Client: The target is a bacterial HPt domain-containing protein, a family known for relaying phosphoryl groups in signalling. Its sequence is: MEAINNLRSLGDEGDDTFLREIITIYLEDTPLRIADLKKSFHDGDKALFTRSAHTIKGSSANVGSSRVRSIAEQIEQRSKVEPIAGLADLIKELDQAYAEASKRLASYQV

The starting minibinder is: SKAAKPFAKLLFAYDPEDVEEAFDELEALPGVTVDQLRAFANYYVKNIDNPELKEKAAERFQKLIEKLQ

Predicted structure:
Amino acid sequence: MEAINNLRSLGDEGDDTFLREIITIYLEDTPLRIADLKKSFHDGDKALFTRSAHTIKGSSANVGSSRVRSIAEQIEQRSKVEPIAGLADLIKELDQAYAEASKRLASYQV
Amino acid sequence: SKAAKPFAKLLFAYDPEDVEEAFDELEALPGVTVDQLRAFANYYVKNIDNPELKEKAAERFQKLIEKLQ
Repeated sequence: MEAINNLRSLGDEGDDTFLREIITIYLEDTPLRIADLKKSFHDGDKALFTRSAHTIKGSSANVGSSRVRSIAEQIEQRSKVEPIAGLADLIKELDQAYAEASKRLASYQV
Repeated sequence: SKAAKPFAKLLFAYDPEDVEEAFDELEALPGVTVDQLRAFANYYVKNIDNPELKEKAAERFQKLIEKLQ
């Protein structure tokens, strides 16, 4: 949880408002980027696919969603060197990882 | 904190244009302090890998801090 503690340090001691706001934005934004990833996969749009994976990787690193980050990195790297049509299983894994991460991160929103 | 949205945009930036947009929003907010900006800059440098974005953000953090001092 090093990333969460680092984010928490940007707010006042004992006040998690700033952390909660960042996590809220991540949880609102990331499903949109995953939708972009899936649409671009369907359309064969490699540029949007790679950009979407890159964005998910970076945002997930910042909130400590390590499994989401790792899968997004694999998607990004492979999309640069092979056809994206072969990456359907990684997208499915990404969905599962995000569902797990969002469940864990939801505890910071209360 | 009103700074959370522009800082999140900075953290989630894909390209230098995204960084510029985040700083435009951050610069428009009243009440952002030099101490907050230094904390944001330190966090960004430690947690963002992209050298082009790091360089752009470092430039913009420095300019904004100088403006407020």

Where does it sit?

Consultant: On a largely helical surface. The binder's first and third helices cover target Leu10 and Phe18, the first also reaches Ile25, and the following loop lies by target Arg51 and His54. Every structure and binding outcome here is computed, not measured.

Client: The first mutant has Y14W and N47L. Binder Tyr14 rests on target Arg51 and His54, while Asn47 grazes target Asn6 and Asn62. How does it bind compared with the start?

Consultant: More weakly, by prediction. Trp14 keeps target Arg51 but trades His54 for Thr55, and Leu47 meets Asn62. The larger ring may fit less well, though either substitution could be responsible. The start remains the working design.

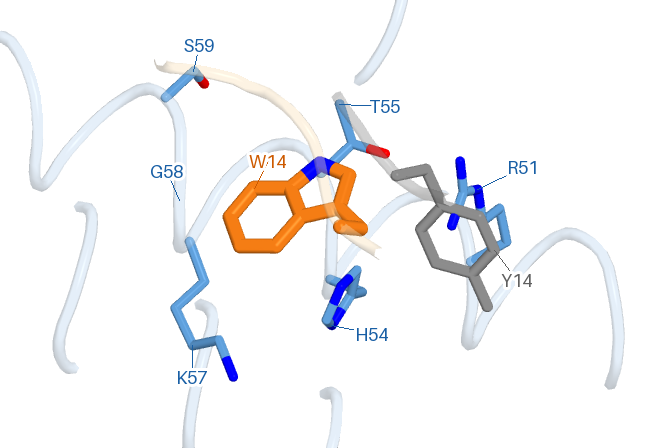
Y14W near target Arg51, His54 and Thr55, with the old side chain gray, the new one orange and target residues blue. Only one of the repeated predictions is pictured each time, with dashes for its possible hydrogen bonds; a bond that most other predictions lack is treated as absent in the text.

Client: Binder Ala4 sits against target Phe18 and Glu21. Does A4M give better affinity than the working design?

Consultant: No, poorer predicted affinity. The model cannot place this mutant reliably, so its contacts are unknown. There may be too little room for methionine.

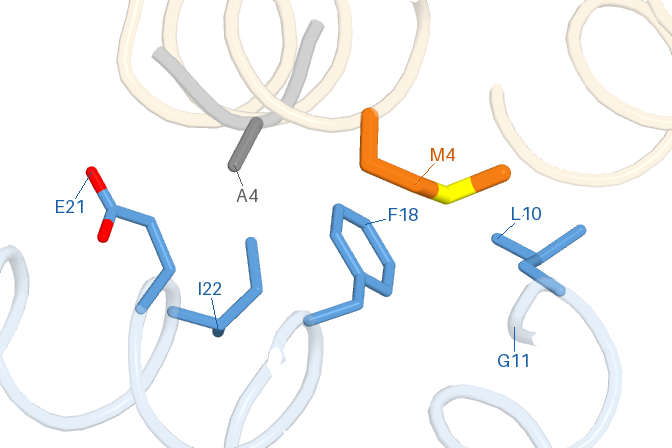
A4M with target Phe18, Glu21 and Ile22.

Client: Binder Ala39 only brushes target Leu10. Does the binder bind better with A39S?

Consultant: No, it is predicted to bind about the same. Serine also just brushes target Leu10, probably being too short to add anything. Alanine stays.

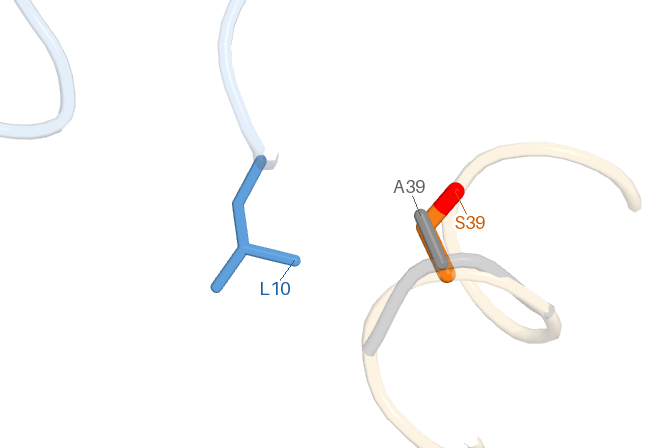
A39S beside target Leu10.

Client: Binder Lys5 lies on target Ile25, and Tyr14 on Arg51 and His54. Could K5I with Y14D give a tighter hold?

Consultant: No, a looser hold is expected. Ile5 scarcely reaches target Ile25, and Asp14 hydrogen-bonds to Thr55 but gives up the ring's packing. Both replacements for Tyr14 lose target His54, which may matter, but neither comes alone.

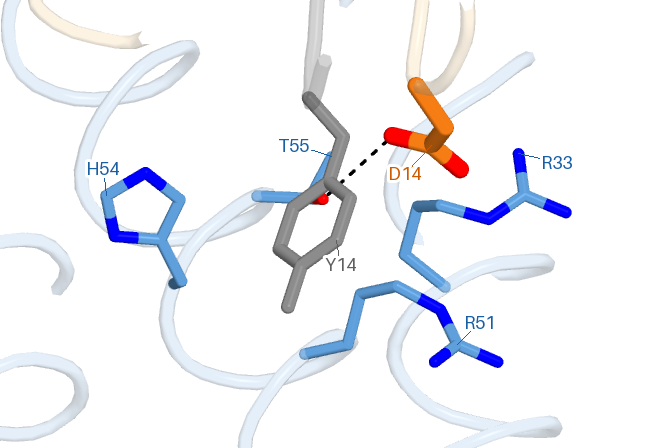
Y14D with target Arg51, His54 and Thr55.

Client: Binder Leu11 contacts target Asn62, including through a backbone hydrogen bond. Is L11M an upgrade or a downgrade?

Consultant: Neither; a sideways move in the predictions. Met11 touches target Leu7, Ile22 and Asn62, but the hydrogen bond goes, perhaps offsetting the extra packing. Leucine stays.

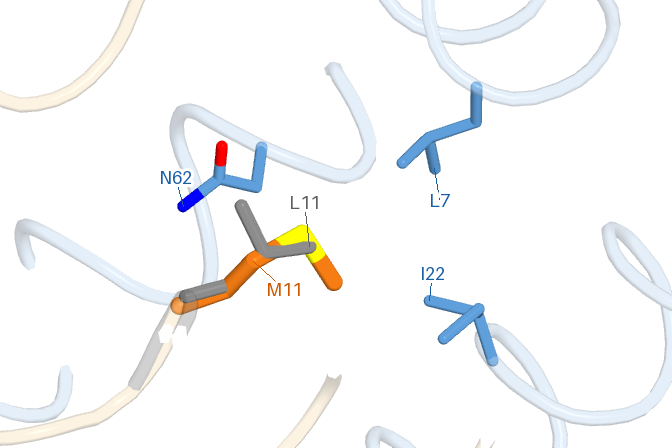
L11M among target Leu7, Ile22 and Asn62.

Client: Binder Ala3 skims target Phe18, and Asp15 skims Arg51. Does binding get worse or better with A3R and D15E?

Consultant: Most likely neither, the model says. Arg3 lies against target Phe18, while Glu15 has no lasting contact. The effects may be small or may cancel, and neither substitution is kept.

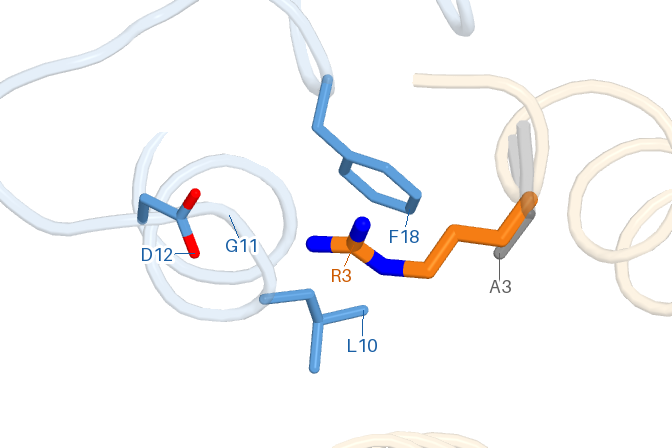
A3R near target Leu10 and Phe18.

Client: Take A4E with A28K. Binder Ala4 touches target Phe18 and Glu21, whereas Ala28 makes no regular contact. How does this mutant compare with the working design?

Consultant: It is predicted to bind more weakly, with no trustworthy placement. Glutamate would bring bulk and a like charge beside target Glu21, although A28K could contribute too.

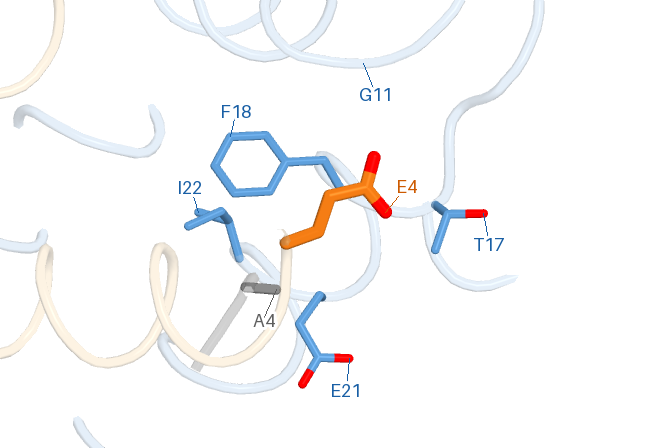
A4E with target Phe18 and Glu21.

Client: Binder Ile48, in a loop, hardly touches target Asn62. Does I48E give better affinity?

Consultant: Yes, better predicted affinity, and this becomes the working design. Glu48 has no persistent target contact, and binder Lys5 leaves target Ile25, so the contacts don't explain the gain. An exposed loop may simply suit a charged side chain.

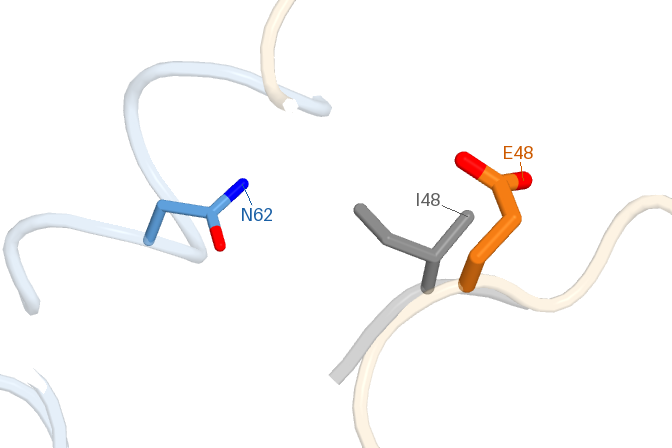
I48E near target Asn62.

Client: Binder Phe12 rests on target Tyr26 and Ser59, and Ala39 is at the edge of Leu10. Does the binder bind better with F12Y and A39K?

Consultant: Yes, far better by prediction, and both join Glu48 in the working design. Tyr12 contacts target Ile25, Asp29, Thr55 and Ser59, Lys39 lies on Leu10, and binder Tyr43 now packs against Asn62. Tyrosine's hydroxyl plausibly suits that partly polar patch, while lysine's long hydrocarbon stem can cover leucine. The credit belongs to the pair.

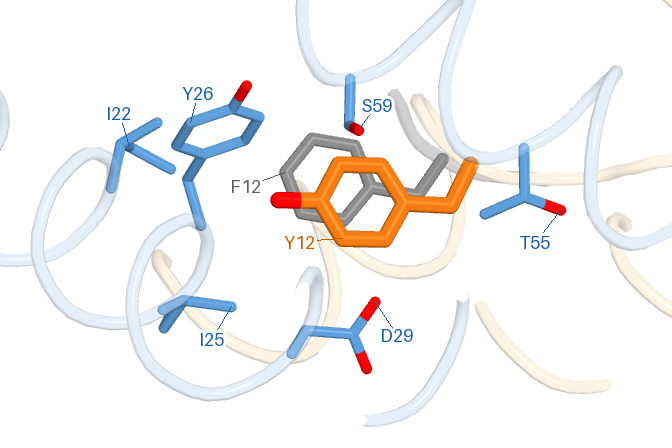
F12Y among target Ile25, Tyr26, Asp29, Thr55 and Ser59.

Client: Binder Ala3 grazes target Phe18, and Ala8 sits on Ile25. Could A3P with A8E tighten the hold?

Consultant: No, the modelled hold is far looser. Pro3 and Glu8 keep those contacts, but binder Tyr12 loses target Ile25 and Asp29. A charge against isoleucine, or proline's rigid backbone, might shift the first helix.

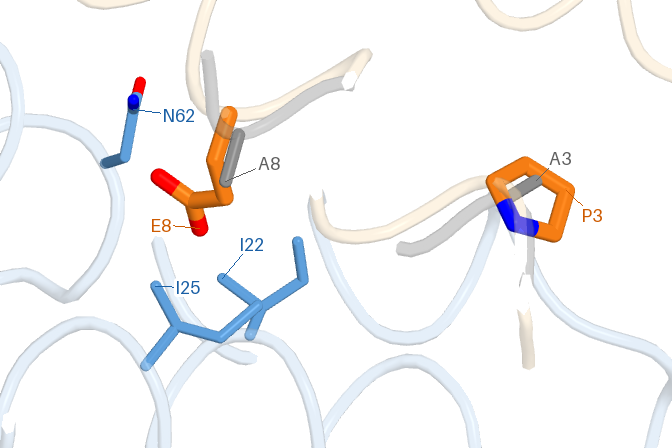
A8E and A3P, with target Ile22, Ile25 and Asn62.

Client: Binder Lys39 covers target Leu10. Tyr43 touches target Asn6, Leu7, Leu10 and Asn62, hydrogen-bonding to the last. Is K39I with Y43F an upgrade or a downgrade?

Consultant: A large predicted downgrade. Ile39 still meets target Leu10, but Phe43, lacking the hydroxyl, loses Asn62 altogether. Binder Ser1 gains target Phe18, while Tyr12 loses Thr55 and Phe40 loses Leu10. The missing hydrogen bond is a plausible cause, though K39I may share the blame.

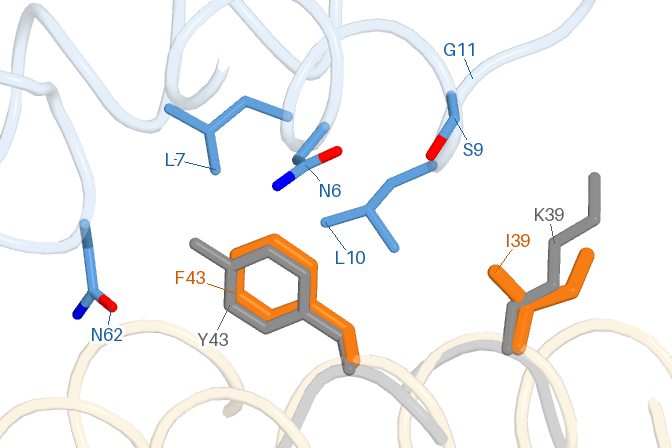
Y43F and K39I with target Asn6, Leu7, Leu10 and Asn62.

Client: Binder Tyr12 spans target Ile25, Asp29, Thr55 and Ser59. Does binding get worse or better with Y12R?

Consultant: Much worse, according to the prediction. Arg12 forms a salt bridge with target Asp29 and keeps Thr55 and Ser59, but loses Ile25, and binder Tyr43 stops packing on Asn62. A charge pair apparently cannot replace the ring's fit.

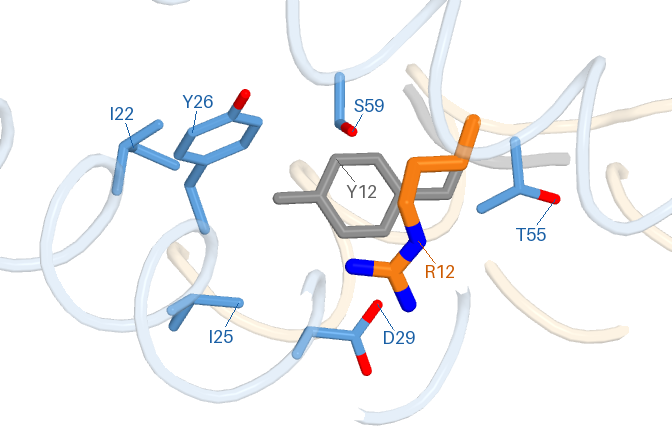
Y12R with target Ile25, Asp29, Thr55 and Ser59.

Client: Y12F changes that same tyrosine, and comes with Q62E, where binder Gln62 has no stable target contact. How does this mutant bind relative to the working design?

Consultant: More weakly in the model. Phe12 keeps only target Ser59, Glu62 makes no lasting contact, and binder Lys39 leaves target Leu10. This suggests the hydroxyl helps seat the ring, though Q62E prevents a clean comparison.

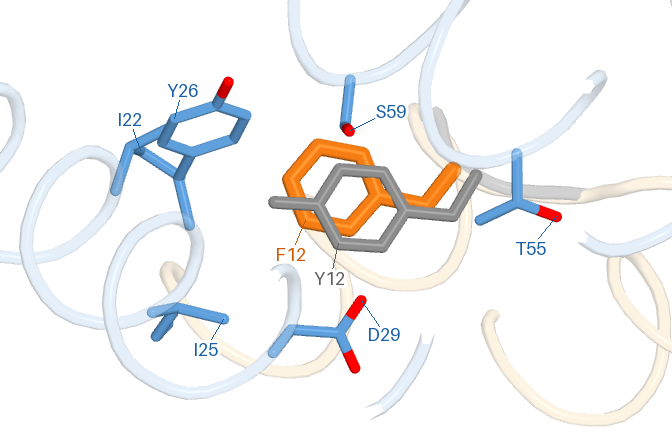
Y12F with target Ile25, Asp29, Thr55 and Ser59.

Client: Binder Ala3 skims target Phe18, and Tyr43 lies across Asn6, Leu7, Leu10 and Asn62. Does A3S with Y43R give better affinity?

Consultant: No, far poorer computed affinity. Ser3 just grazes target Glu21. Arg43 hydrogen-bonds to target Asn62 but packs only on Leu7. The backbone hydrogen bond to target Glu21 passes from binder Ser1 to Ala4, and binder Phe7 loses target Leu10. Binder Asp15 also loses the salt bridge to target Arg51 that it has in the working design. Hydrogen bonding without the ring seems insufficient, although A3S is not ruled out.

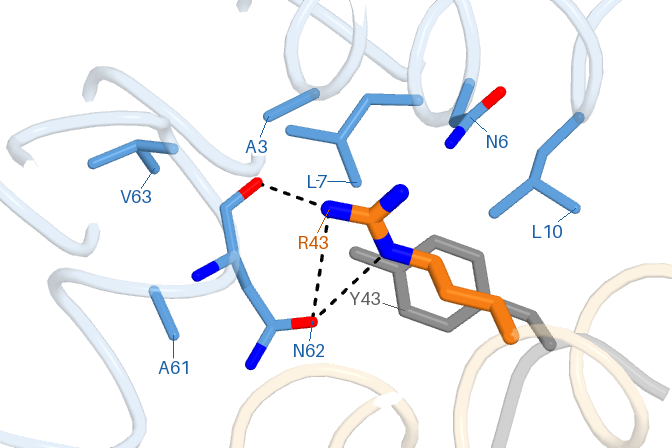
Y43R with target Asn6, Leu7, Leu10 and Asn62.

Client: Binder Ala4 meets target Phe18 and Glu21, and Lys39 meets Leu10. Does the binder bind better with A4L and K39T?

Consultant: No, far worse by prediction, and its placement is uncertain. Every larger residue tried at binder position 4 leaves the pose unresolved, suggesting crowding, but shortening Lys39 may also cost something.

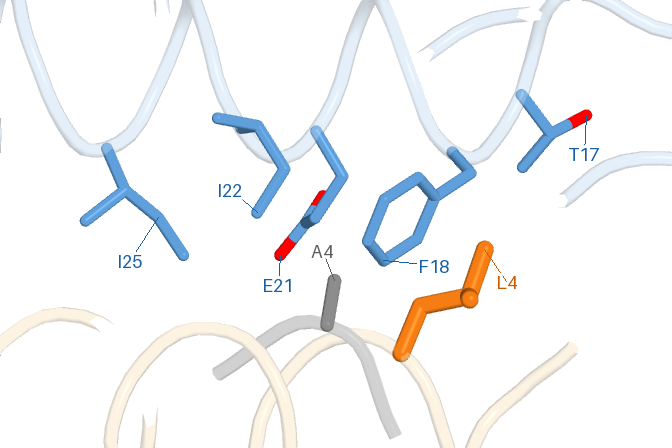
A4L with target Phe18, Glu21 and Ile22.

Client: Could K39Y alone, replacing the binder lysine on target Leu10, give a tighter hold?

Consultant: No, a much looser one is predicted. Tyr39 reaches target Asn6 and Leu10, but the binder shifts. Its Tyr43 gains target Ala61 and a hydrogen bond to Asn62's backbone, and its Glu48 bonds to target His54. Meanwhile binder Ser1, Phe7 and Asp15 lose target Glu21, Leu10 and Arg51, respectively. The rigid ring may displace the binder where flexible lysine fits.

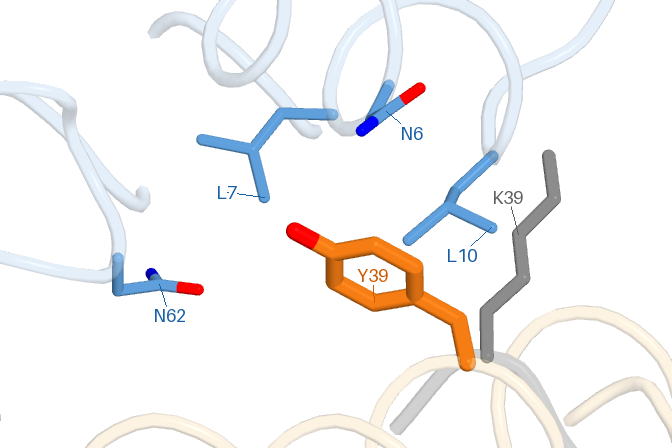
K39Y with target Asn6, Leu7, Leu10 and Asn62, the old binder laid onto the new pose.

Client: Binder Phe7 presses against target Leu10 and Phe18. Is F7G an upgrade or a downgrade?

Consultant: A steep downgrade in the predictions. Gly7 only skims target Ile22, and binder Tyr12 loses target Ile25, Asp29 and Thr55. Glycine probably leaves a hydrophobic gap and may loosen the helix carrying Tyr12.

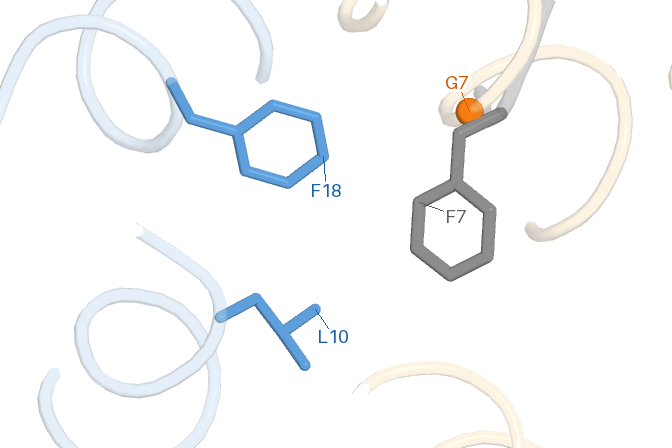
F7G with target Leu10 and Phe18.

Client: Binder Ala13, in a loop, lightly touches target His54. Does binding get worse or better with A13L?

Consultant: Much worse, the model suggests. Leu13 makes no sustained target contact. Binder Tyr12 trades target Asp29 and Thr55 for Tyr26, and binder Asp15 loses its salt bridge to target Arg51. The added bulk may reshape the loop and disturb its neighbours.

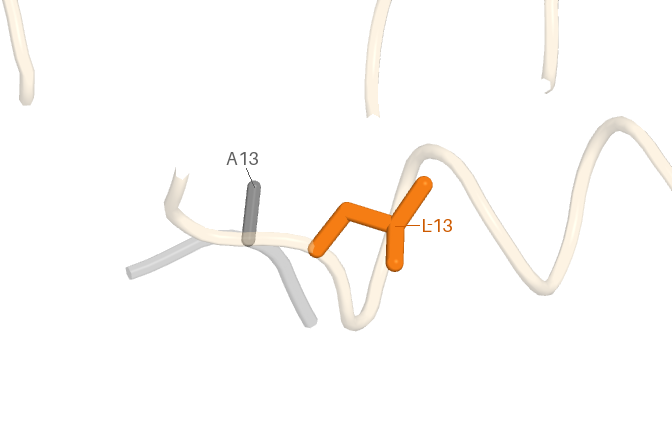
A13L, with no target residue close enough to be drawn.

Client: Which design comes out best overall?

Consultant: The one carrying I48E, F12Y and A39K, with a confidently modelled interface and far better predicted binding than the start: SKAAKPFAKLLYAYDPEDVEEAFDELEALPGVTVDQLRKFANYYVKNEDNPELKEKAAERFQKLIEKLQ

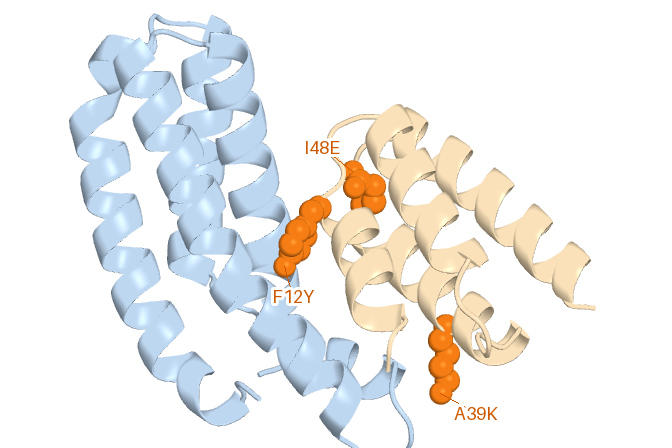
The final complex, with the target pale blue, the binder pale orange and side chains that differ from the start as orange spheres.

Client: So what does this target want from a binder?

Consultant: The predictions favor hydrophobic cover for target Leu10 and Phe18, supplied by binder Phe7 and Phe40, with flexible Lys39 alongside Leu10. They favor tyrosines where greasy and polar surfaces meet: binder Tyr12 across target Ile25, Asp29, Thr55 and Ser59, and binder Tyr43 on target Leu7 and Leu10, hydrogen-bonded to Asn62. Binder Tyr14 rests on target Arg51 and His54, with binder Asp15 and Asp18 pairing with that arginine. Binder position 11 accepts leucine or methionine, and 48 prefers glutamate to isoleucine.

They also favor keeping alanine at binder positions 4 and 13, and less certainly at 8. Avoid bulk there, glycine at 7, tyrosine at 39, and arginine at 12 or probably 43. Here an added salt bridge or hydrogen bond is not predicted to make up for lost aromatic packing.